Q: What surface of peptide deformylase does this nanobody cover?

A: A partly hydrophobic cleft and the loops and helices around it, which carry both acidic and basic side chains.

Q: The target sequence is: MKRAVTTYGDPVLRVKAEPVGAITGEIRGLAAEMLDVLRAANGLGLAAQQVGETCAMCIIEVKPEYDVSTRGGPRENPDVTMPMFMINPSIHEATGSVVREEGCLSFPEIFVPITRAEEITVTYRDLDGSNRNVRARGLLARAIQHEVDHLNGVLLVDRMPVVKRISLAGRLKRLRKETAARAKSG

The starting nanobody is: EVQLVESGGGLVQPGGSLRLSCAASGFSIGGSYLIHWVRRAPGKGEELVARIYAKYDDTYYADSVKGRFTISADISKNTAYLQMNSLRVEDTAVYYCARDDKTFRHIPDPVLSVHWGQGTLVTVSS

A model of the two together, with the target as the first chain:
């Protein structure tokens, strides 16, 4: 697997995803590539824009041992299996509010406090064509909201507190320059 | 071998101060690692206290300790510190130092840390 994760400054990250119609062999092939990229990077989620594609698909892999609020605690989402292949996801019934730090594969080495709903309902098509309706909480809920943001062209830089954006301005500027330089050489 | 050794715990009166140390070996804290201070109070779960990304001196604090605690690092000594001021009875806990394993880049949540110290007890009481 040689697909690189796109980084902040790449215009594709600002493109709103187009809905997926038929789940073709091409879509299944992309899903397999995205899963390989996600696992190689040890990420918890990946959206198509992060591999340079603009279809409305993302993958979530919050392993059972991470689906907890404390070490060794019970799973927050015991009925959800991983990985989740989410085609055309839509978030409904968002309730509660929690602030936790988030990172993103498209923002290397940057971690910021982000406000998310504590619980959400997400509807989507699975890779096998099945319609799914999942109520999620905790880390899984935050991961889903993060990836759906990507599908809408919304990035961590849009959600972080102003104080953090100011303190990170130099690092964000350097990242954009690095992204532009990589695009010219490759 | 990655090791984290906490020290500096003890008994202190309310309003007092302590400084905890986390001596690291087997890696540089100036590298691309997150160092967390996490505490476990009696009968309670684990609570993130503070996090530092020493490479950039980038810090984060739980609301319960903001303004009272300061996390810092001395890269030349390969040691992270937690300066705890204006201590309260509620701060009584075992304090752990934990490091992420770069493999969890999306989540700076200490529950995902794979290297933990043995902990140091802080007791705040009259």
């Amino acid at each position: 697997m040689k697909r690189a994760v796109t980084t902040y400054g790449d215009p594709v990250l600002r493109v709103k995803a187009e809905p997926v119609g038929a789940i073709t062999g091409e879509i299944r092939g992309l899903a397999a590539e995205m899963l390989d990229v996600l696992r190689a990077a040890n990420g918890l989620g990946l959206a198509a824009q992060q591999v340079g594609e603009t279809c409305a698909m993302c993958i979530i892999e919050v392993k059972p041992e991470y689906d907890v609020s404390t070490r060794g605690g019970p799973r927050e989402n015991p009925d959800v299996t991983m990985p989740m292949f989410m085609i055309n996801p839509s978030i409904h019934e968002a309730t509660g509010s929690v602030v936790r730090e988030e990172g993103c594969l498209s923002f290397p080495e940057i971690f910021v406090p982000i406000t998310r709903a504590e619980e959400i309902t997400v509807t989507y098509r699975d890779l096998d064509g099945s319609n799914r309706n999942v109520r999620a909480r905790g880390l899984l809920a935050r991961a889903i909201q993060h990836e759906v943001d990507h599908l809408n062209g919304v990035l961590l830089v849009d959600r972080m507190p102003v104080v953090k954006r100011i303190s990170l301005a130099g690092r964000l500027k350097r990242l954009r320059k690095e992204t532009a330089a990589r695009a010219k050489s490759g | 071998e990655v090791q984290l050794v906490e020290s500096g715990g003890g008994l202190v009166q309310p309003g007092g101060s302590l400084r905890l140390s986390c001596a690291a070996s087997g890696f540089s804290i100036g590298g691309s690692y997150l160092i967390h201070w996490v505490r476990r109070a009696p009968g309670k779960g684990e609570e993130l206290v503070a996090r530092i990304y020493a490479k950039y001196d980038d810090t984060y604090y739980a609301d319960s300790v903001k303004g009272r605690f300061t996390i810092s690092a001395d890269i030349s000594k390969n040691t992270a510190y937690l300066q705890m001021n204006s201590l309260r009875v509620e701060d009584t806990a075992v304090y752990y130092c934990a490091r992420d394993d770069k493999t969890f880049r999306h989540i700076p949540d200490p529950v995902l840390s794979v290297h933990w110290g043995q902990g140091t007890l802080v007791t705040v009481s009259s």

What kind of evidence describes its mutants?

A: All structures and outcomes here are computed, with no experimental confirmation. Each mutant is compared with the baseline, the best design so far.

Q: What does Y56D+V111F do?

A: It scores far below the baseline. In CDR2, aspartate forms a salt bridge with target R171 but puts negative charge beside target E109, where tyrosine packs. In CDR3, valine rests against target T70 and R71, while phenylalanine only grazes that loop. Either mutation could be responsible.

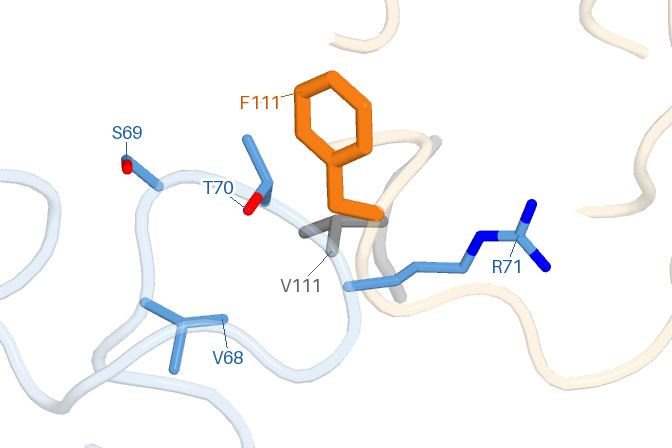
V111F beside target V68 to R71, with the old side chain gray, the new one orange and target residues blue. Each close-up shows one of several predicted models, with close polar atoms joined by dashes; the text counts only contacts that most of the models share.

Q: And H106D, in CDR3?

A: Predicted affinity holds steady. Aspartate keeps histidine's hydrogen bond to the target L44 backbone and adds bonds to target G45 and G103. Lost packing on target L105 and a like charge near target E147 may offset them.

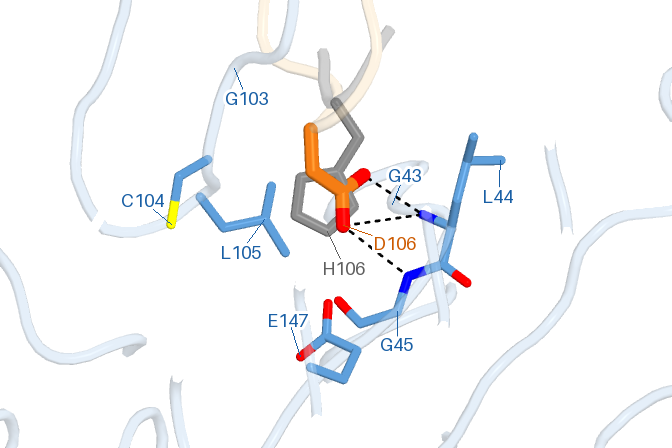
H106D among target L44, G45, G103 and E147.

Q: What about T103S, in the same loop?

A: It scores level with the baseline. Threonine only brushes target A41 and N42, and serine brushes target F111, so little seems to depend on this side chain.

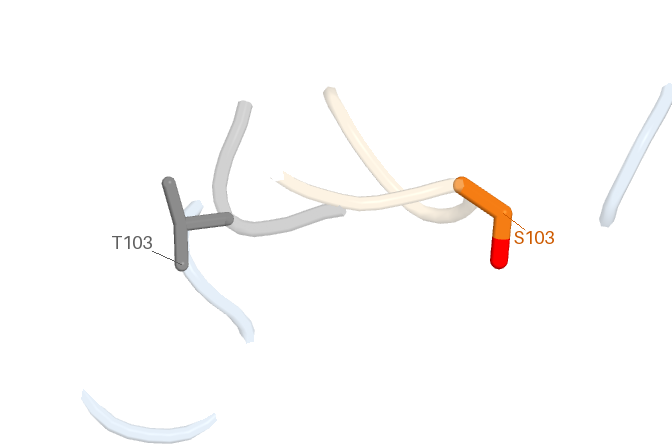
T103S, with the old binder overlaid on the new pose.

Q: How does Y56D fare alone?

A: It is computed to be neutral. Aspartate gives up packing on target E109 but pairs with target R171. The earlier drop therefore points to V111F, or to the combination.

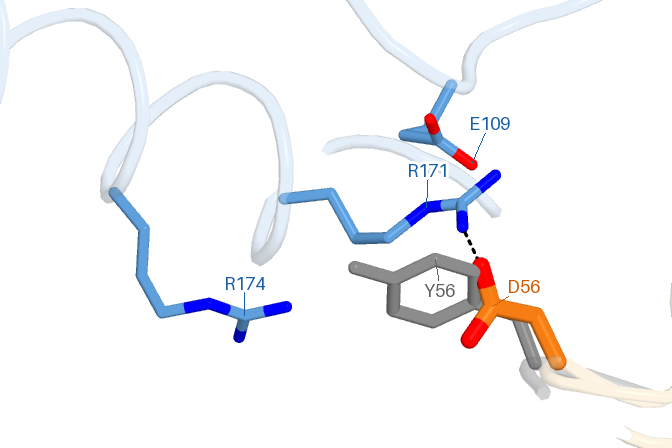
Y56D near target E109, R171 and R174.

Q: What of F104V+L112I, both in CDR3?

A: The modelled interaction is about as strong. Binder residue 104 moves from target Y66 to F111, while isoleucine keeps leucine's contact with Y66 and adds target L139. Hydrophobic packing seems simply to be redistributed.

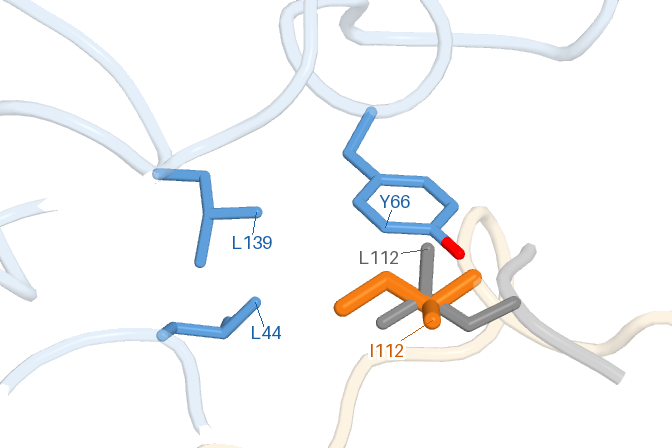
L112I beside target L44, Y66 and L139.

Q: And L34D, in CDR1?

A: Predicted affinity falls sharply. Leucine lies against target F111, and the mutant cannot be placed reliably. A charge beside that aromatic ring would probably shed water with nothing to compensate.

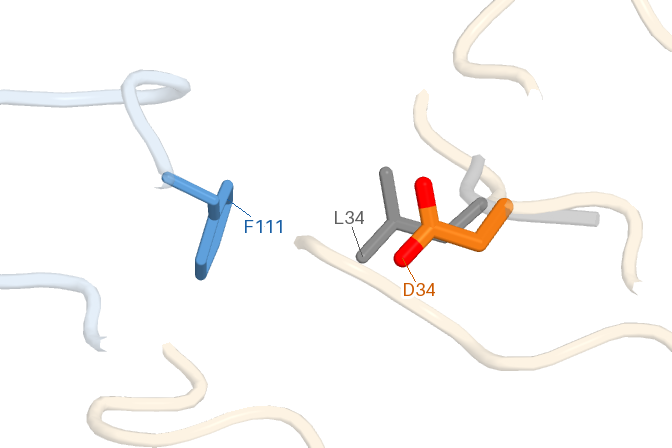
L34D beside target F111.

Q: What happens with R105Q+H106L?

A: The score hardly moves. Binder residue 105 makes only glancing contacts either way. Leucine loses histidine's packing in the cleft and its bond to target L44, just skimming target G103. The contacts do not explain why this is tolerated.

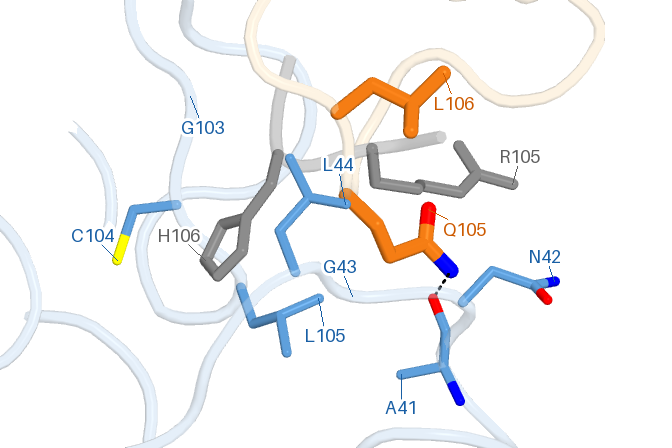
R105Q+H106L near target N42, L44, G103 and C104.

Q: And H106R?

A: It ties with the baseline. Arginine forms a salt bridge with target E147 and hydrogen bonds to target G45 and H146, but lacks histidine's packing on target G43, C104 and L105. Gains and losses may cancel.

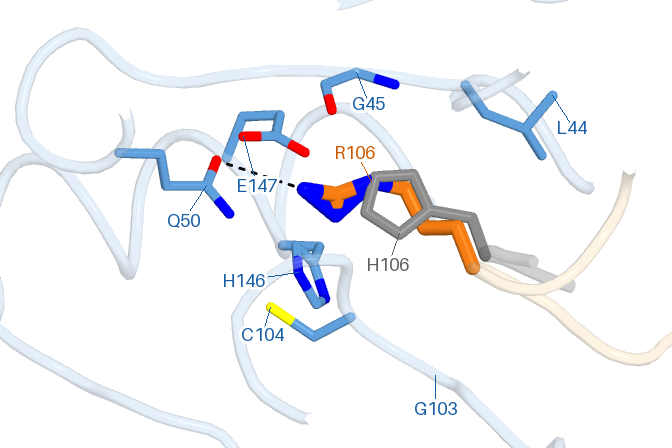
H106R among target G45, H146 and E147.

Q: What does D109E+L112R do in CDR3?

A: Predicted affinity is essentially unchanged. The longer glutamate makes a salt bridge with target R142, which aspartate scarcely reaches. Arginine keeps leucine's contact with target Y66 and bonds to the target N42 backbone. The cost of desolvating these charges may absorb any gain.

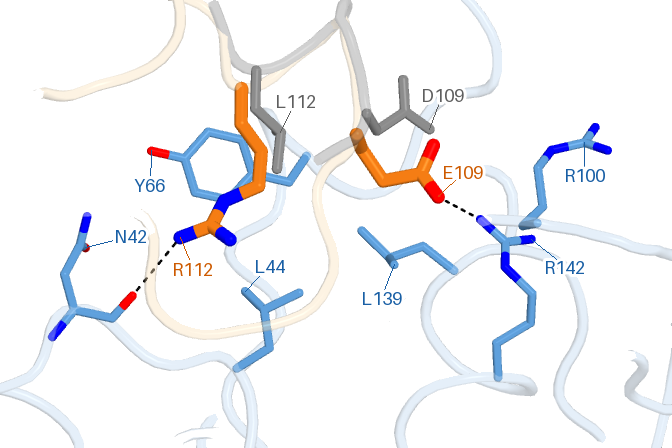
D109E+L112R near target N42, Y66, L139 and R142.

Q: How about D58K+T103V?

A: It is computed to be strongly unfavorable, and no dependable pose emerges. Binder D58, in CDR2, pairs with target K164 and R171, so lysine would plausibly be repelled. Binder T103 makes little contact, though neither mutation is tested alone.

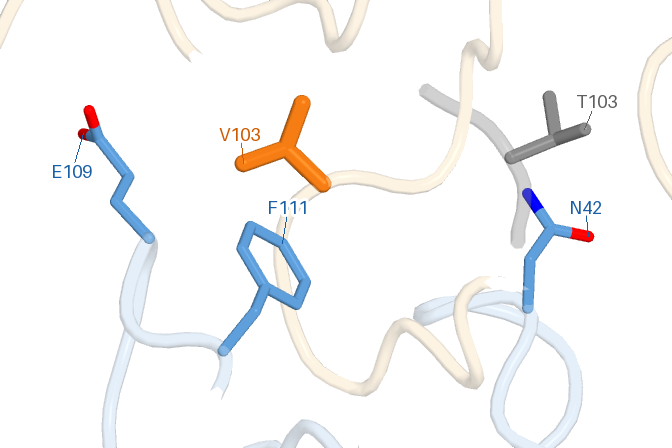
T103V overlaid on the earlier pose, near target N42, E109 and F111.

Q: And L34F+Y56N?

A: It is far inferior by the score. Phenylalanine, like leucine, contacts target F111, while asparagine trades tyrosine's packing on target E109 and R171 for a bond to the E109 backbone. Binder D58 and T59 also lose hold of target K164. CDR2 may shift, but which mutation would drive that is unclear.

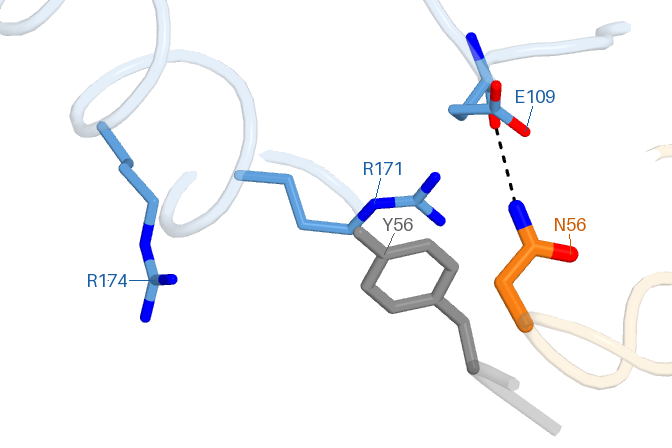
Y56N near target E109, R171 and R174.

Q: What about H106D+I107T?

A: It scores above the baseline, and both mutations carry forward. Aspartate again bonds to the backbone of target L44, G45 and G103, now keeping target L105 and avoiding target E147. Threonine retains isoleucine's contact with L44 but loses target L139. Since H106D alone is neutral, the smaller neighbor may help aspartate settle, though I107T is not tested separately.

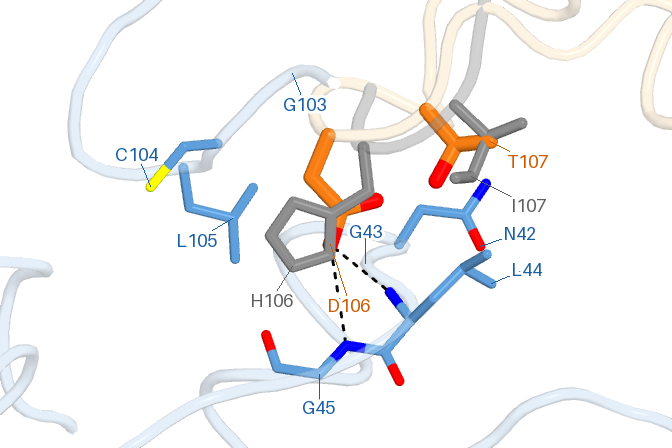
H106D+I107T among target L44, G45, G103 and L105.

Q: What does F104V do on this baseline?

A: It makes no real difference to the score. Phenylalanine sits against target L44 and Y66, whereas valine has only faint contacts, suggesting that the ring is dispensable.

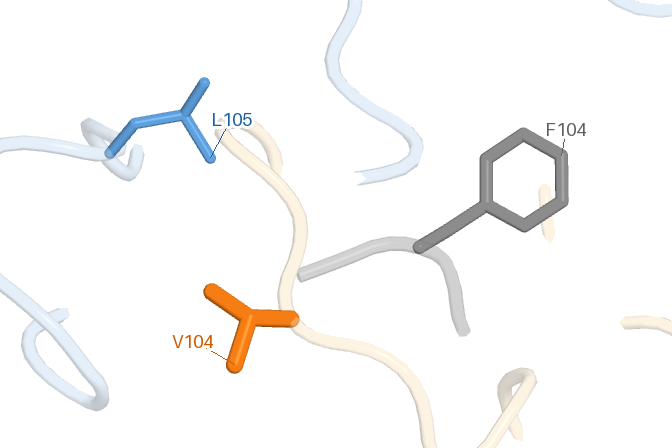
F104V near target L105, with the old binder overlaid on the new pose.

Q: And D58F+D106K?

A: The modelled interaction gets much weaker, and the pose is uncertain. The mutations remove both the carboxylate that pairs with target K164 and R171 and the one that bonds to the target L44 and G45 backbone. Either loss could matter.

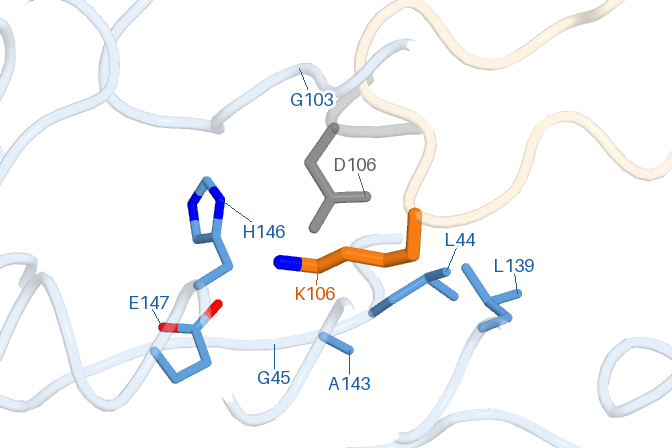
D106K overlaid on the earlier pose, near target L44, G45, H146 and E147.

Q: How does T103A+P108V compare?

A: It scores about the same. Binder residue 103 remains peripheral. Valine keeps proline's packing on target E101 and F111, which apparently suffices without target E102.

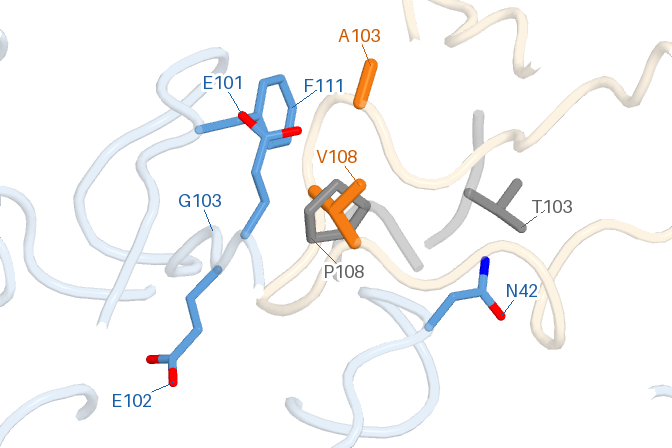
T103A+P108V near target N42, E101, E102 and F111.

Q: What about T107M?

A: Predicted affinity rises, making this the baseline. Threonine packs only against target L44, while methionine also reaches target E102, L139, R142, A143 and H146. Its long, flexible, nonpolar chain probably fills space that the branched threonine and isoleucine leave empty.

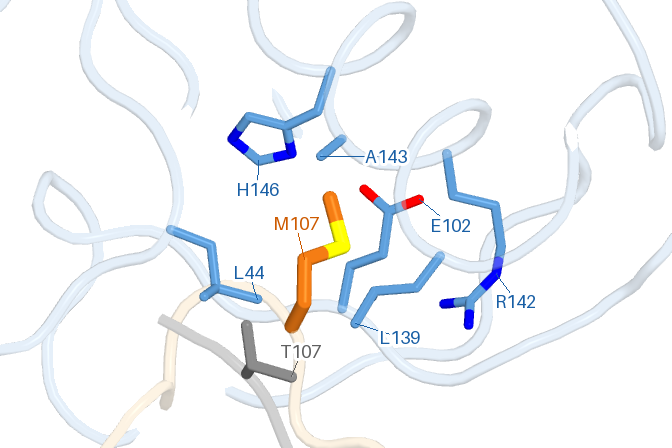
T107M among target L44, E102, L139, R142, A143 and H146.

Q: And D100L+K102A, in CDR3?

A: The pair is computed to be favorable and joins the baseline. Neither original residue touches the target consistently, nor does the new leucine, but alanine nestles against target F111. That contact or a change in loop shape may help, and the two mutations cannot be credited separately.

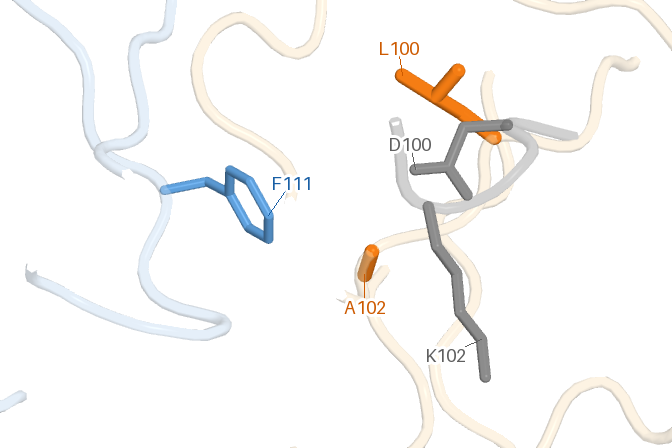
D100L+K102A near target F111, with the old binder overlaid on the new pose.

Q: What does K55D+L112Y do?

A: Predicted affinity falls steeply, leaving no trustworthy pose. Binder K55, in CDR2, forms a salt bridge with target E109, which aspartate would likely repel. Tyrosine might also crowd leucine's place against target L44 and Y66, although isoleucine and arginine are tolerated there in other pairs.

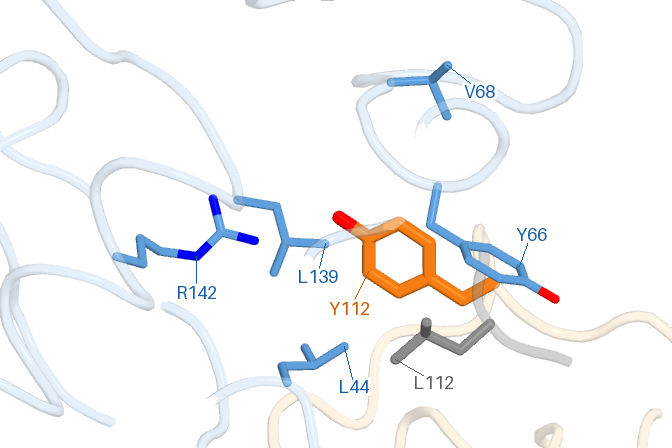
L112Y near target L44, Y66, V68 and L139.

Q: Which design is best overall?

A: The one carrying D100L+K102A+H106D+I107M relative to the start. It is far superior to the start by the score, and its interface is predicted with confidence.

Its sequence is: EVQLVESGGGLVQPGGSLRLSCAASGFSIGGSYLIHWVRRAPGKGEELVARIYAKYDDTYYADSVKGRFTISADISKNTAYLQMNSLRVEDTAVYYCARLDATFRDMPDPVLSVHWGQGTLVTVSS

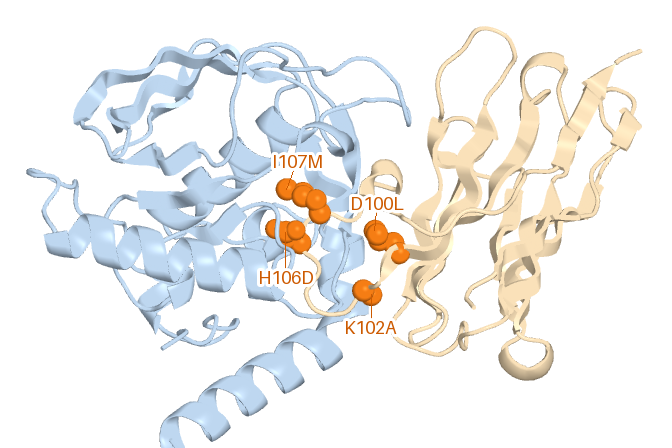
The final complex, with the target pale blue, the binder pale orange and the side chains that differ from the start as orange spheres.

Q: What does this target want from a binder?

A: In the cleft, the predictions favor aspartate at binder position 106, bonding to the target backbone, together with a long hydrophobic side chain at 107. They also favor replacing the charges at binder 100 and 102 with leucine and alanine, as a pair. Around the cleft, the best design covers target F111 with binder L34, Y53, A102 and P108. It matches charges too: binder R51 and K55 meet target E101 and E109, while binder D58 and framework E46 meet target K164 and R71.

Binder positions 103 to 105 appear tolerant. The predictions argue against aspartate at binder 34 and, less certainly because the evidence comes from paired mutations, against reversing the charge at 55, losing the acid at 58, placing a bulky ring at 111 or combining L34F with Y56N.